# Antibody mutations at the surface of an excisionase-family DNA-binding protein

The target is an excisionase-family DNA-binding protein from Caldicellulosiruptor acetigenus, or possibly one domain of it. Its site combines helical surfaces with two strands and the turn between them.

Target sequence: MEIINLQKQREKIKRATYNIEEIAKLLGVSYKLASKLVHSKGFPKIQIGRRILVPKDLFWDWLKTNPEIKI

Starting antibody Fv: VH: EVQLVQSGAEVKKPGESLKISCKGSGYDFSKYEYGWVRQMPGKGLEWMGFIRPRSDEINYAPSFQGQVTISADKSISTAYLQWSSLKASDTAMYYCARGYSDSSDDFIYSWGQGTLVTVSS VL: DIQMTQSPSSLSASVGDRVTITCRASQSISNILAWYQQKPGKAPKLLIYAASTLQSGVPSRFSGSGSGTDFTLTISSLQPEDFATYYCQQRFKTPDTFGQGTKVEIK

This is the structural model for those sequences.
């Protein structure tokens, strides 16, 4: 089995995650502020090499538990 | 049309400073990352580092850390590479290159035309 | 740092030949690998990204394959304008290292 067919895995992760620009739009903040938030400790993210992906379900769960965001 | 236009060729002496530029046009400059690539005469391509003007993130390859400064000015859509004190071994072609951020699977890699830097005593 | 080992360093082939160039990463880079063509005195030109996706405007005789550590660029029927040096590059982990290049000479 080609468990590490990385192209298929990459496409699956892409559909299930937000990038930083999408996070900025969802929160109604600047890209720079969203980038600072996404890089902060405790923010739900997957780091694959230099790429940062935010799982959609983890992001929305995080919002439920962090109604007042302090950076 | 997306274009990356670099500053002209330079002939310098060792110890002199230099700042070369890469101006982007035809798109939203701050949305991308700008890398610098060295090609010494007759040699391959070497990644030097990048800047993401939108987030102010700068990253250097280890061999170039402390050797050059990468910067950008968003107001004039321009990225820069600079040396405080040139060495003869800095003689090379320098390319700027545009890519997407690390949070995107899609990227278009556009290259500037190159800036030849010659450093000789 | 991730080393990219490209082979061969040079090759000579006839018009119409199938040409294969390989690139090996020192660790898995997923499919985050690009191929570039560079002609003398010119900037590199992107051919393939994401290991196998052909860039717009690139002739269909160019193709890429592989994932993980082993990658291949293939030119199915070599043309005279394909005389160039070819580079692979990973952008999985900084620094975004290049392979050493493969010079293709047309006989």
């Amino acid at each position: 089995m080609e468990i590490i067919n990385l192209q298929k895995q990459r496409e699956k992760i892409k559909r299930a995650t937000y990038n930083i620009e999408e996070i900025a739009k969802l929160l109604g903040v600047s890209y720079k502020l969203a980038s600072k938030l996404v890089h902060s400790k405790g923010f739900p993210k997957i780091q694959i090499g230099r790429r940062i992906l935010v799982p959609k379900d983890l992001f929305w769960d995080w919002l439920k538990t962090n109604p007042e965001i302090k950076i | 049309e997306v274009q990356l236009v670099q500053s002209g060729a330079e002939v310098k002496k060792p110890g002199e400073s230099l700042k070369i530029s890469c101006k982007g046009s035809g798109y939203d400059f701050s949305k991308y990352e700008y890398g610098w690539v060295r090609q010494m005469p007759g040699k391959g391509l070497e990644w030097m580092g990048f800047i993401r003007p939108r987030s102010d993130e700068i990253n250097y390859a280890p061999s170039f850390q402390g050797q050059v400064t990468i910067s950008a000015d968003k107001s004039i859509s321009t990225a820069y590479l600079q040396w405080s004190s040139l060495k003869a071994s800095d003689t090379a072609m320098y390319y700027c290159a545009r890519g997407y951020s690390d949070s995107s699977d899609d990227f278009i890699y556009s290259w500037g035309q190159g800036t030849l830097v010659t450093v000789s005593s | 740092d991730i080393q990219m080992t490209q082979s061969p360093s040079s090759l000579s082939a006839s018009v119409g030949d199938r040409v294969t160039i390989t690139c090996r990463a020192s660790q898995s880079i997923s499919n985050i690998l690009a191929w570039y063509q560079q002609k003398p005195g010119k900037a590199p030109k992107l051919l393939i990204y994401a290991a196998s996706t052909l860039q717009s405007g690139v002739p269909s005789r160019f193709s890429g394959s592989g994932s993980g550590t082993d990658f291949t660029l293939t030119i199915s029927s070599l043309q005279p304008e394909d005389f160039a040096t070819y580079y692979c590059q990973q952008r999985f982990k900084t620094p975004d290292t290049f392979g050493q290049g493969t010079k293709v000479e047309i006989k």

Heavy- and light-chain residues carry the prefixes H: and L:, and unprefixed residues belong to the target. Numbering runs sequentially along each chain. All structures and binding outcomes are computational estimates, and none has been measured. Each variant is built on, and compared with, the best design so far.

## CDR-L1 and CDR-H3 near R10

L:I32F replaces an isoleucine that rests against R51. The variant ranks about the same and is not kept. The ring reaches R10 as well as R51, and L:R91 gains a backbone hydrogen bond to R51, without evident benefit.

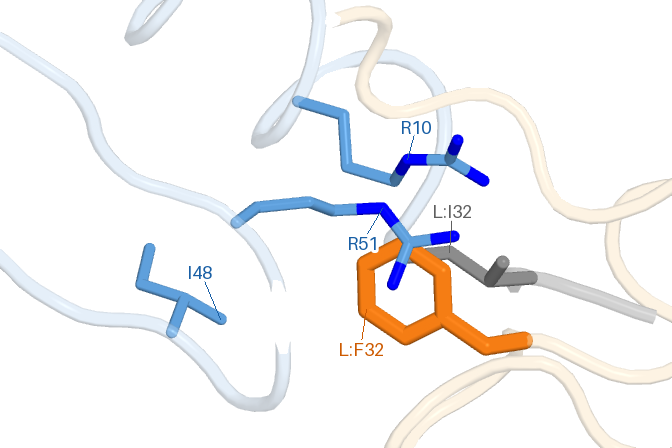
L:I32F is shown with R10, I48 and R51, with the old side chain gray, the new one orange and target residues blue. Only one of the repeated predictions is pictured each time, with dashes for its possible hydrogen bonds; some don't hold up in repeat predictions, and the text doesn't count them.

H:D105Q + H:D106S + L:S30K + L:R91I alters an aspartate salt-bridged to R10, another that grazes R10, a serine without steady contact and an arginine close to R50. This variant ranks lower, and no reliable pose emerges. Removing two acids probably suits this arginine-rich surface poorly, although no mutation is isolated.

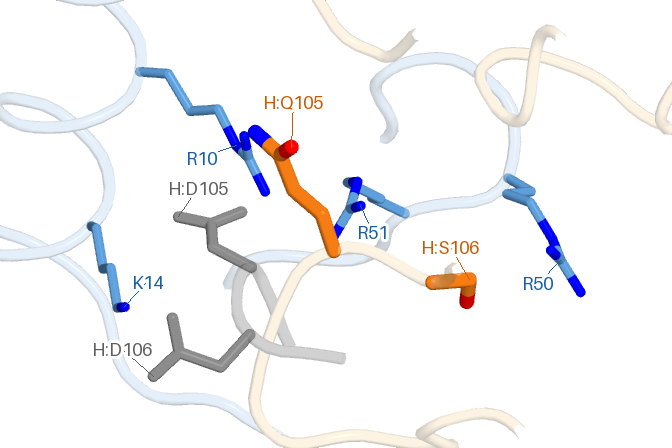
H:D105Q + H:D106S is overlaid on the earlier design's pose, with R10, K14, R50 and R51.

H:S55V + L:S30W + L:I32F changes a serine that brushes Y31 and S35, the unengaged light-chain serine and the isoleucine on R51. The combination ranks higher, and all three mutations are carried forward. L:W30 covers L6, R10, I13 and I48, L:F32 contacts R10, I48 and R51, and H:V55 lies against Y31. Since L:I32F alone makes no difference, the gain probably involves the other mutations, plausibly through tryptophan burying nonpolar surface.

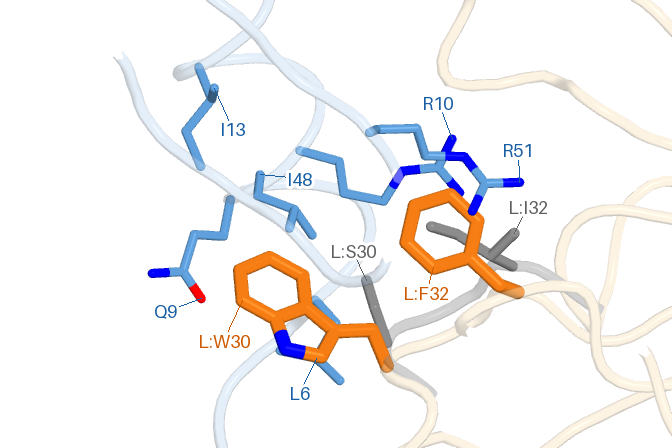
L:S30W + L:I32F is shown with L6, Q9, R10, I13, I48 and R51.

## CDR-H3 and CDR-L3 from the helix to the turn

In H:F50W + H:S103F + L:F92Y + L:T94L, the old heavy-chain residues only skim R50 and R51, respectively. L:F92 rests on I48 and G49 with backbone hydrogen bonds to R50 and R51, and L:T94 lies against R50. The variant ranks higher and becomes the best design so far. H:F103 spans R10, I13, I48, R51 and L53, and its backbone bonds to R10. L:Y92 adds a hydrogen bond to the G49 backbone, L:L94 stays on R50, and H:W50 makes no steady contact. Filling the space between helix and strands is a likely, though unisolated, contribution.

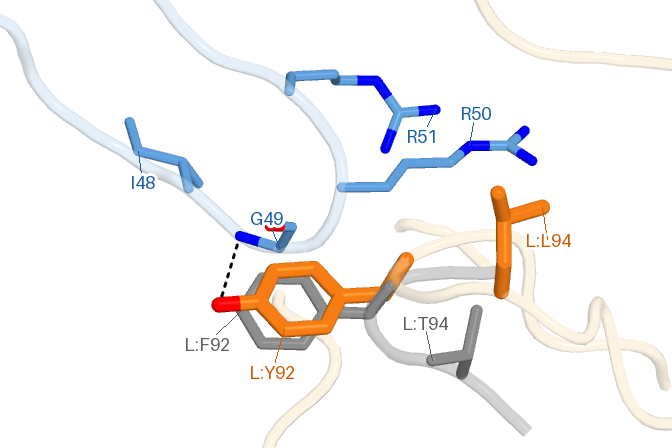
L:F92Y + L:T94L is shown with I48, G49, R50 and R51.

H:F103S + L:N31I + L:Y92F + L:L94P reverses two of those mutations, replaces an asparagine hydrogen-bonded to Q7 and R10, and changes the leucine on R50. It ranks lower. H:S103 and L:P94 make only marginal contact, L:I31 packs without hydrogen bonding, and L:F92 loses the bonds to G49 and R51. H:D106 also loses a salt bridge to R51. Several of these losses could contribute.

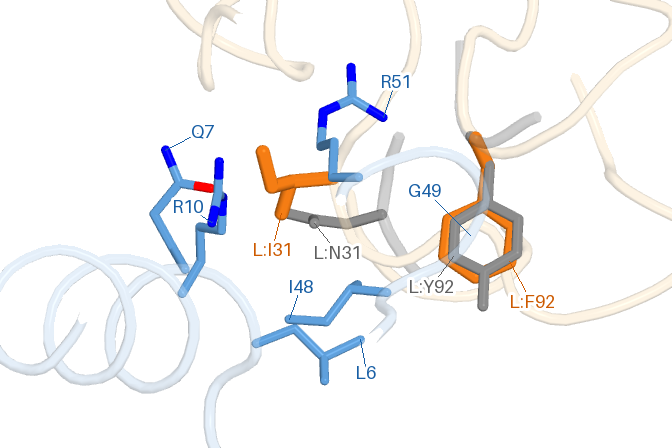
L:Y92F + L:N31I is shown with L6, Q7, R10, I48, G49 and R51.

H:S104P replaces a serine that touches E11 and K14 and bonds to Q7 through its backbone. The ranking falls. Proline forms a backbone bond to R10 instead, while H:F103 loses its own bond to R10 and L:W30 leaves I13. Proline restricts the backbone and lacks an amide hydrogen, which may disturb the loop's fit.

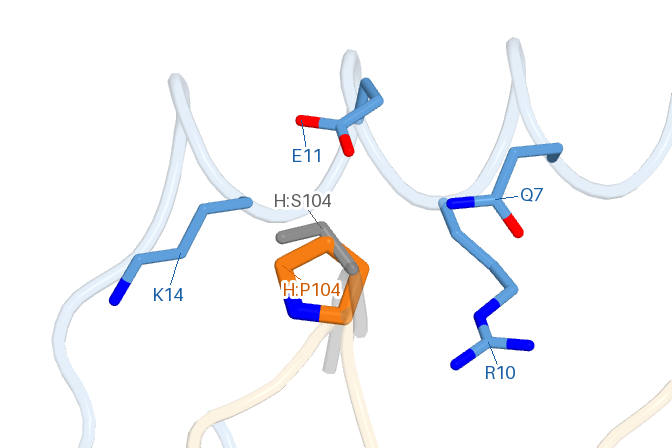
H:S104P is shown with Q7, R10, E11 and K14.

H:V55I + L:W30Y + L:Y92F alters the valine on Y31, the tryptophan across L6, R10, I13 and I48, and the tyrosine bonded to G49. This variant ranks lower. H:I55 still meets Y31, but L:Y30 only grazes L6, and L:F92 has no hydroxyl for G49. The smaller ring's reduced coverage and the missing bond are both plausible costs.

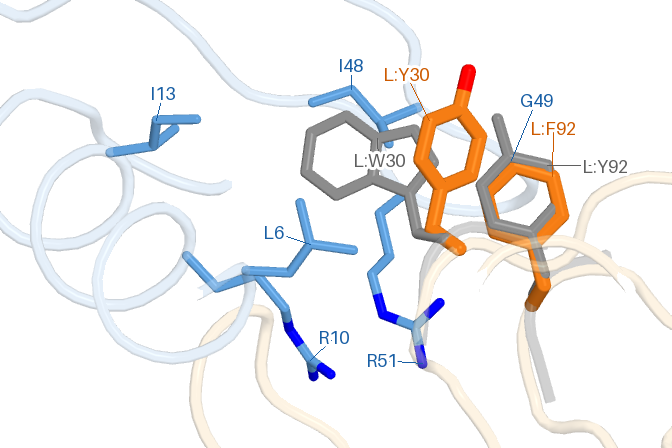
L:Y92F + L:W30Y is shown with L6, R10, I13, I48, G49 and R51.

L:K93N replaces a lysine lying against G49. The variant ranks higher, and the mutation is kept. Asparagine packs against R50 and hydrogen-bonds to its backbone, while H:V55 gains contact with E21. A short, neutral amide probably suits this turn better than a positive charge beside R50 and R51.

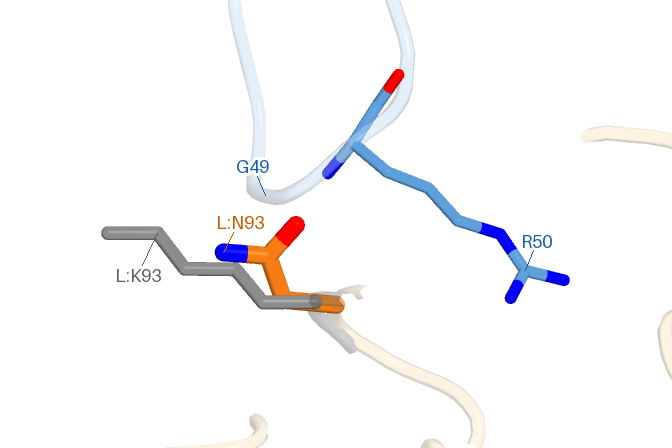
L:K93N is shown with G49 and R50.

## CDR-H2 and the surface around E21 and Y31

H:E57I changes a glutamate that packs against Y31 and hydrogen-bonds to it. The ranking is essentially unchanged, so glutamate stays. Isoleucine retains the packing, suggesting that the hydrogen bond is dispensable or that nonpolar contact compensates.

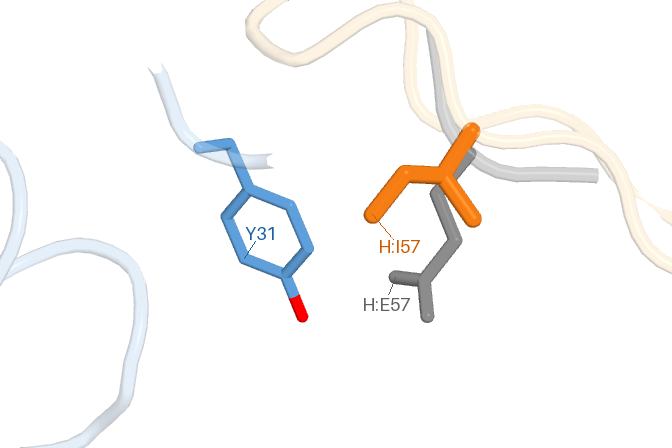
H:E57I is shown with Y31.

H:R54K + H:E57D + H:D102E + L:N93R alters an arginine paired with E21, the glutamate on Y31, an aspartate against K14 and the asparagine at R50. Although three mutations preserve charge, the variant ranks lower. H:K54 keeps the salt bridge, and H:E102 gains one with K14 plus a hydrogen bond to N19. However, the shorter H:D57 loses steady contact, and L:R93 lies on G49 as lysine did. Restoring positive charge beside the turn may outweigh the gains.

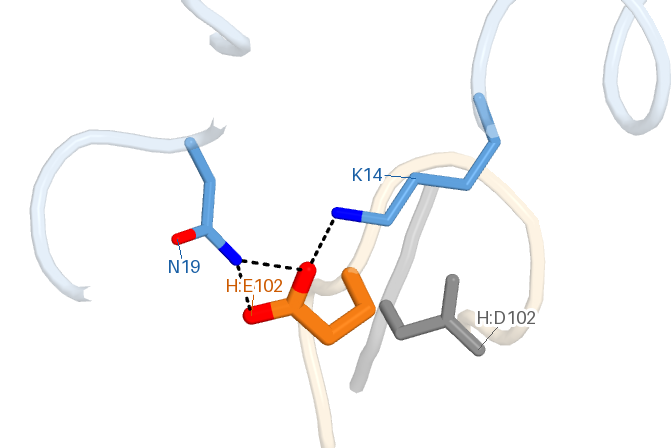
H:D102E is shown with K14 and N19.

## The loops around R10, R50 and R51

H:F103S + L:N31I + L:Y92F + L:L94N changes the phenylalanine between helix and strands, the asparagine bonded to Q7 and R10, the tyrosine bonded to G49 and the leucine on R50. It ranks lower, and the pose shifts. H:S103 only brushes the target, while L:I31 and L:F92 again lose hydrogen bonds. L:N94 bonds to R50, and salt bridges form from H:E33 to R50 and H:D56 to K32, but these apparently cannot offset the losses.

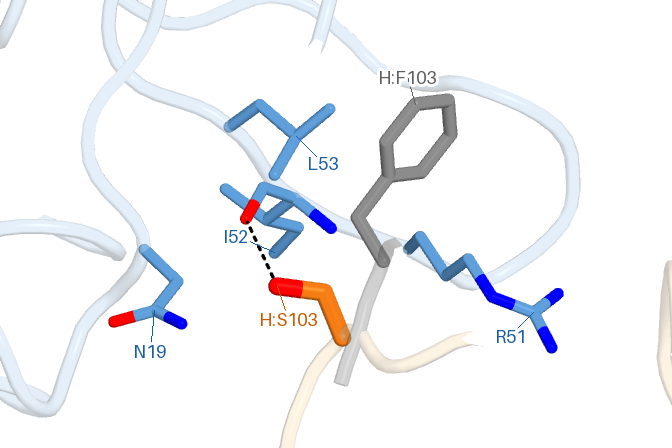
H:F103S is shown with N19, R51, I52 and L53, with the old binder overlaid on the new pose.

L:L94M replaces the leucine against R50. The variant ranks level with the best design so far and is not adopted. Methionine packs there too, so either nonpolar side chain seems adequate. L:N93 loses its hydrogen bond to R50, suggesting that this bond alone does not explain the benefit of L:K93N.

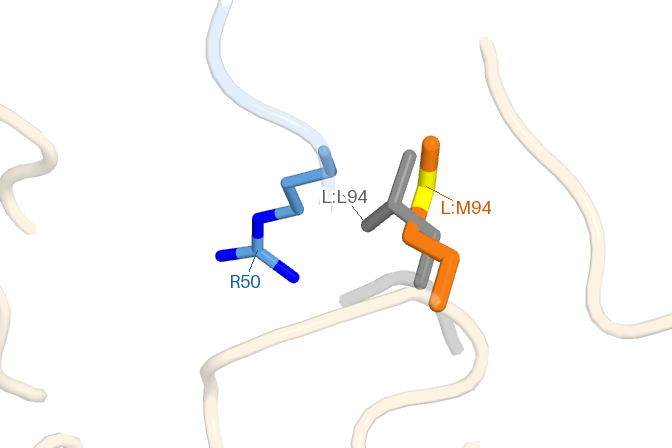
L:L94M is shown with R50.

H:V55H + H:F103D + L:F32D alters the valine on E21 and Y31 and both phenylalanines that contact R10 and R51. The result ranks far lower. H:D103 pairs with K14, L:D32 pairs with R10 and R51, and H:H55 retains only Y31. The broad ring packing disappears, as does a salt bridge from H:D106 to R50. Exposed ion pairs, which compete with water, probably substitute poorly for buried nonpolar surface.

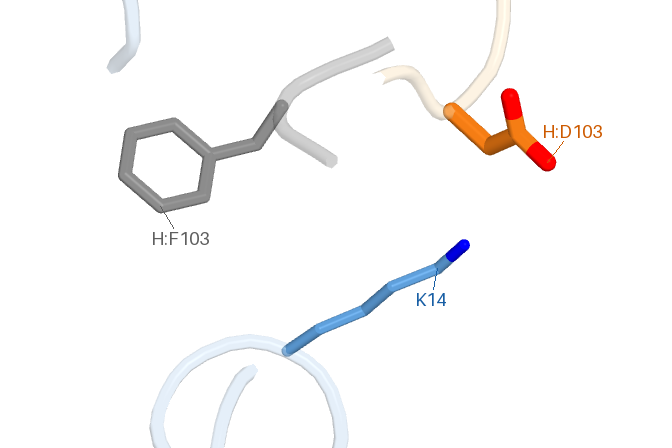
H:F103D is shown with K14, with the old binder overlaid on the new pose.

H:E57Q + H:F103V + H:D106L changes the glutamate on Y31, the central phenylalanine and an aspartate now salt-bridged to both R50 and R51. This variant also ranks far lower. H:Q57 only skims Y31, H:V103 keeps several contacts but no longer packs against R10 or I48, and H:L106 has no steady partner. The smaller side chain at H:103 and the lost salt bridges may both matter.

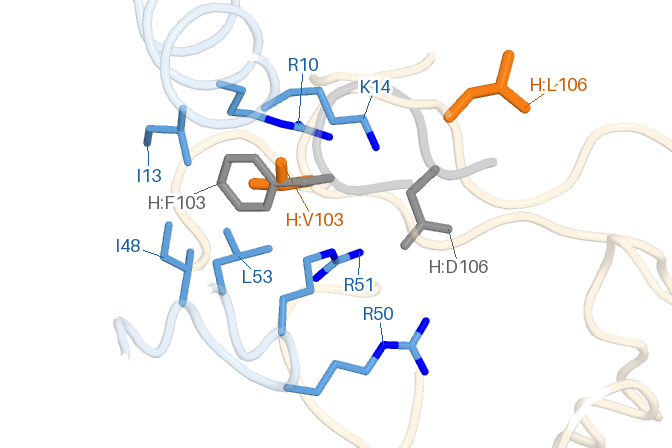
H:F103V + H:D106L is shown with R10, I13, K14, I48, R50, R51 and L53.

L:N31H replaces the asparagine that touches L6 and hydrogen-bonds to Q7 and R10. It ranks lower. Histidine retains only R10, and contacts rearrange elsewhere, with H:R52 losing its salt bridge to E21. The compact amide seems better able to bond to both helix residues, which neither histidine nor isoleucine does.

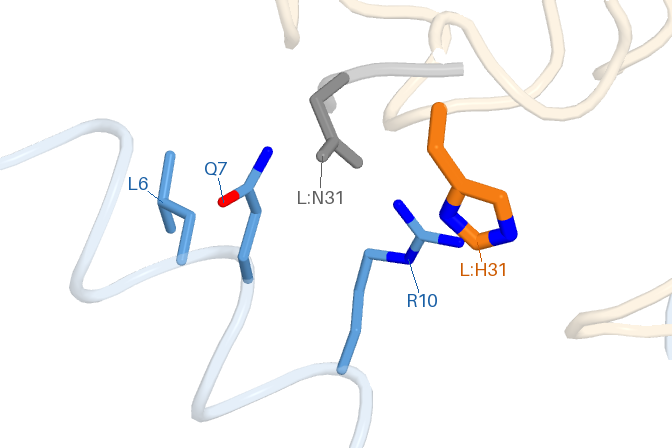
L:N31H is shown with L6, Q7 and R10.

H:E57M + H:S104E + L:W30D + L:N93D alters the glutamate on Y31, the serine by Q7, E11 and K14, the tryptophan on the helix and I48, and the asparagine at R50. The ranking drops sharply, and no pose is dependable enough to assign contacts. Losing the tryptophan's surface and placing an acid near E11 are possible causes.

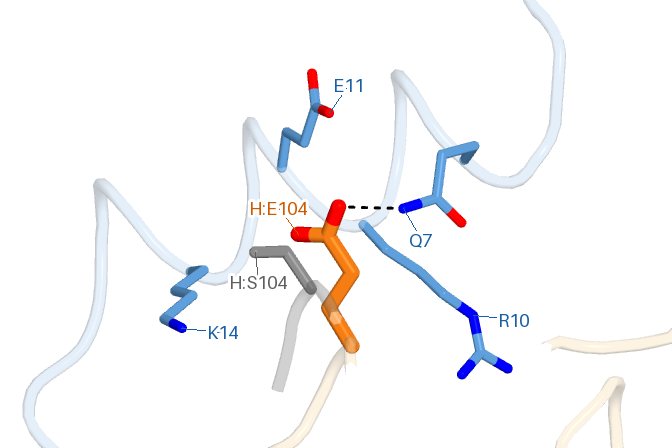
H:S104E is shown with Q7, R10, E11 and K14.

H:R54T + H:D106I + L:Y92Q + L:N93S changes the arginine paired with E21, the aspartate paired with R50 and R51, and the tyrosine and asparagine along the turn. The variant ranks far lower, again without a credible pose. Removing charge partners and aromatic packing together probably destabilizes the modelled complex, but their shares cannot be separated.

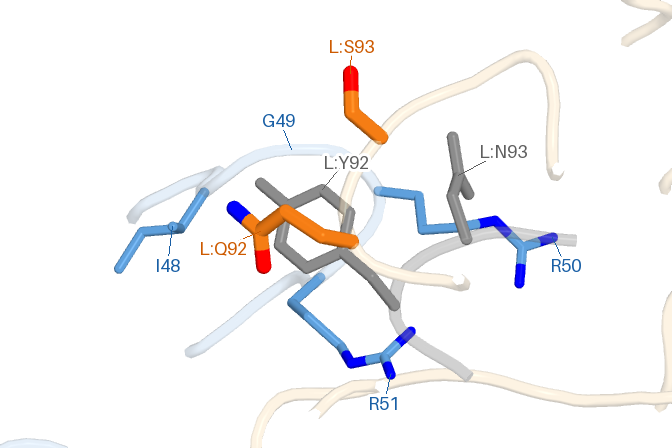
L:Y92Q + L:N93S is shown with I48, G49, R50 and R51.

## What the predictions favor at this site

The best design overall carries H:F50W + H:S55V + H:S103F + L:S30W + L:I32F + L:F92Y + L:K93N + L:T94L. It ranks far higher than the starting antibody, and its predicted interface is moderately confident.

Final sequence: VH: EVQLVQSGAEVKKPGESLKISCKGSGYDFSKYEYGWVRQMPGKGLEWMGWIRPRVDEINYAPSFQGQVTISADKSISTAYLQWSSLKASDTAMYYCARGYSDFSDDFIYSWGQGTLVTVSS VL: DIQMTQSPSSLSASVGDRVTITCRASQSIWNFLAWYQQKPGKAPKLLIYAASTLQSGVPSRFSGSGSGTDFTLTISSLQPEDFATYYCQQRYNLPDTFGQGTKVEIK

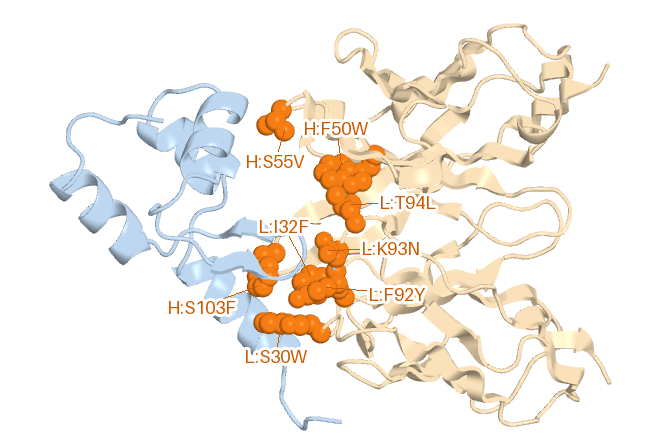
The final complex is shown with the target pale blue, the binder pale orange and side chains that differ from the start as orange spheres.

The predictions favor large aromatic side chains over the surface formed by L6, I13, I48, L53 and the stems of R10 and R51. Phenylalanine at H:103 and tryptophan at L:30 provide this coverage, supported by L:F32. Every variant replacing either of the first two ranks lower, though always with other mutations present.

Along the helix, asparagine at L:31 and serine at H:104 are the favored hydrogen-bonding residues. At the G49 to R51 turn, the preferred arrangement is tyrosine at L:92, neutral asparagine at L:93 and leucine or methionine at L:94, with H:D106 and L:D96 supplying negative charge. At the edge, H:R52 and H:R54 pair with E21, H:V55 covers E21 and Y31, and H:57 accepts glutamate or isoleucine.

The predictions argue against positive charge at L:93, proline at H:104, histidine at L:31 and removing the CDR-H3 acid that pairs with R50 and R51. They also disfavor trading aromatic packing for extra salt bridges, even on this positively charged surface.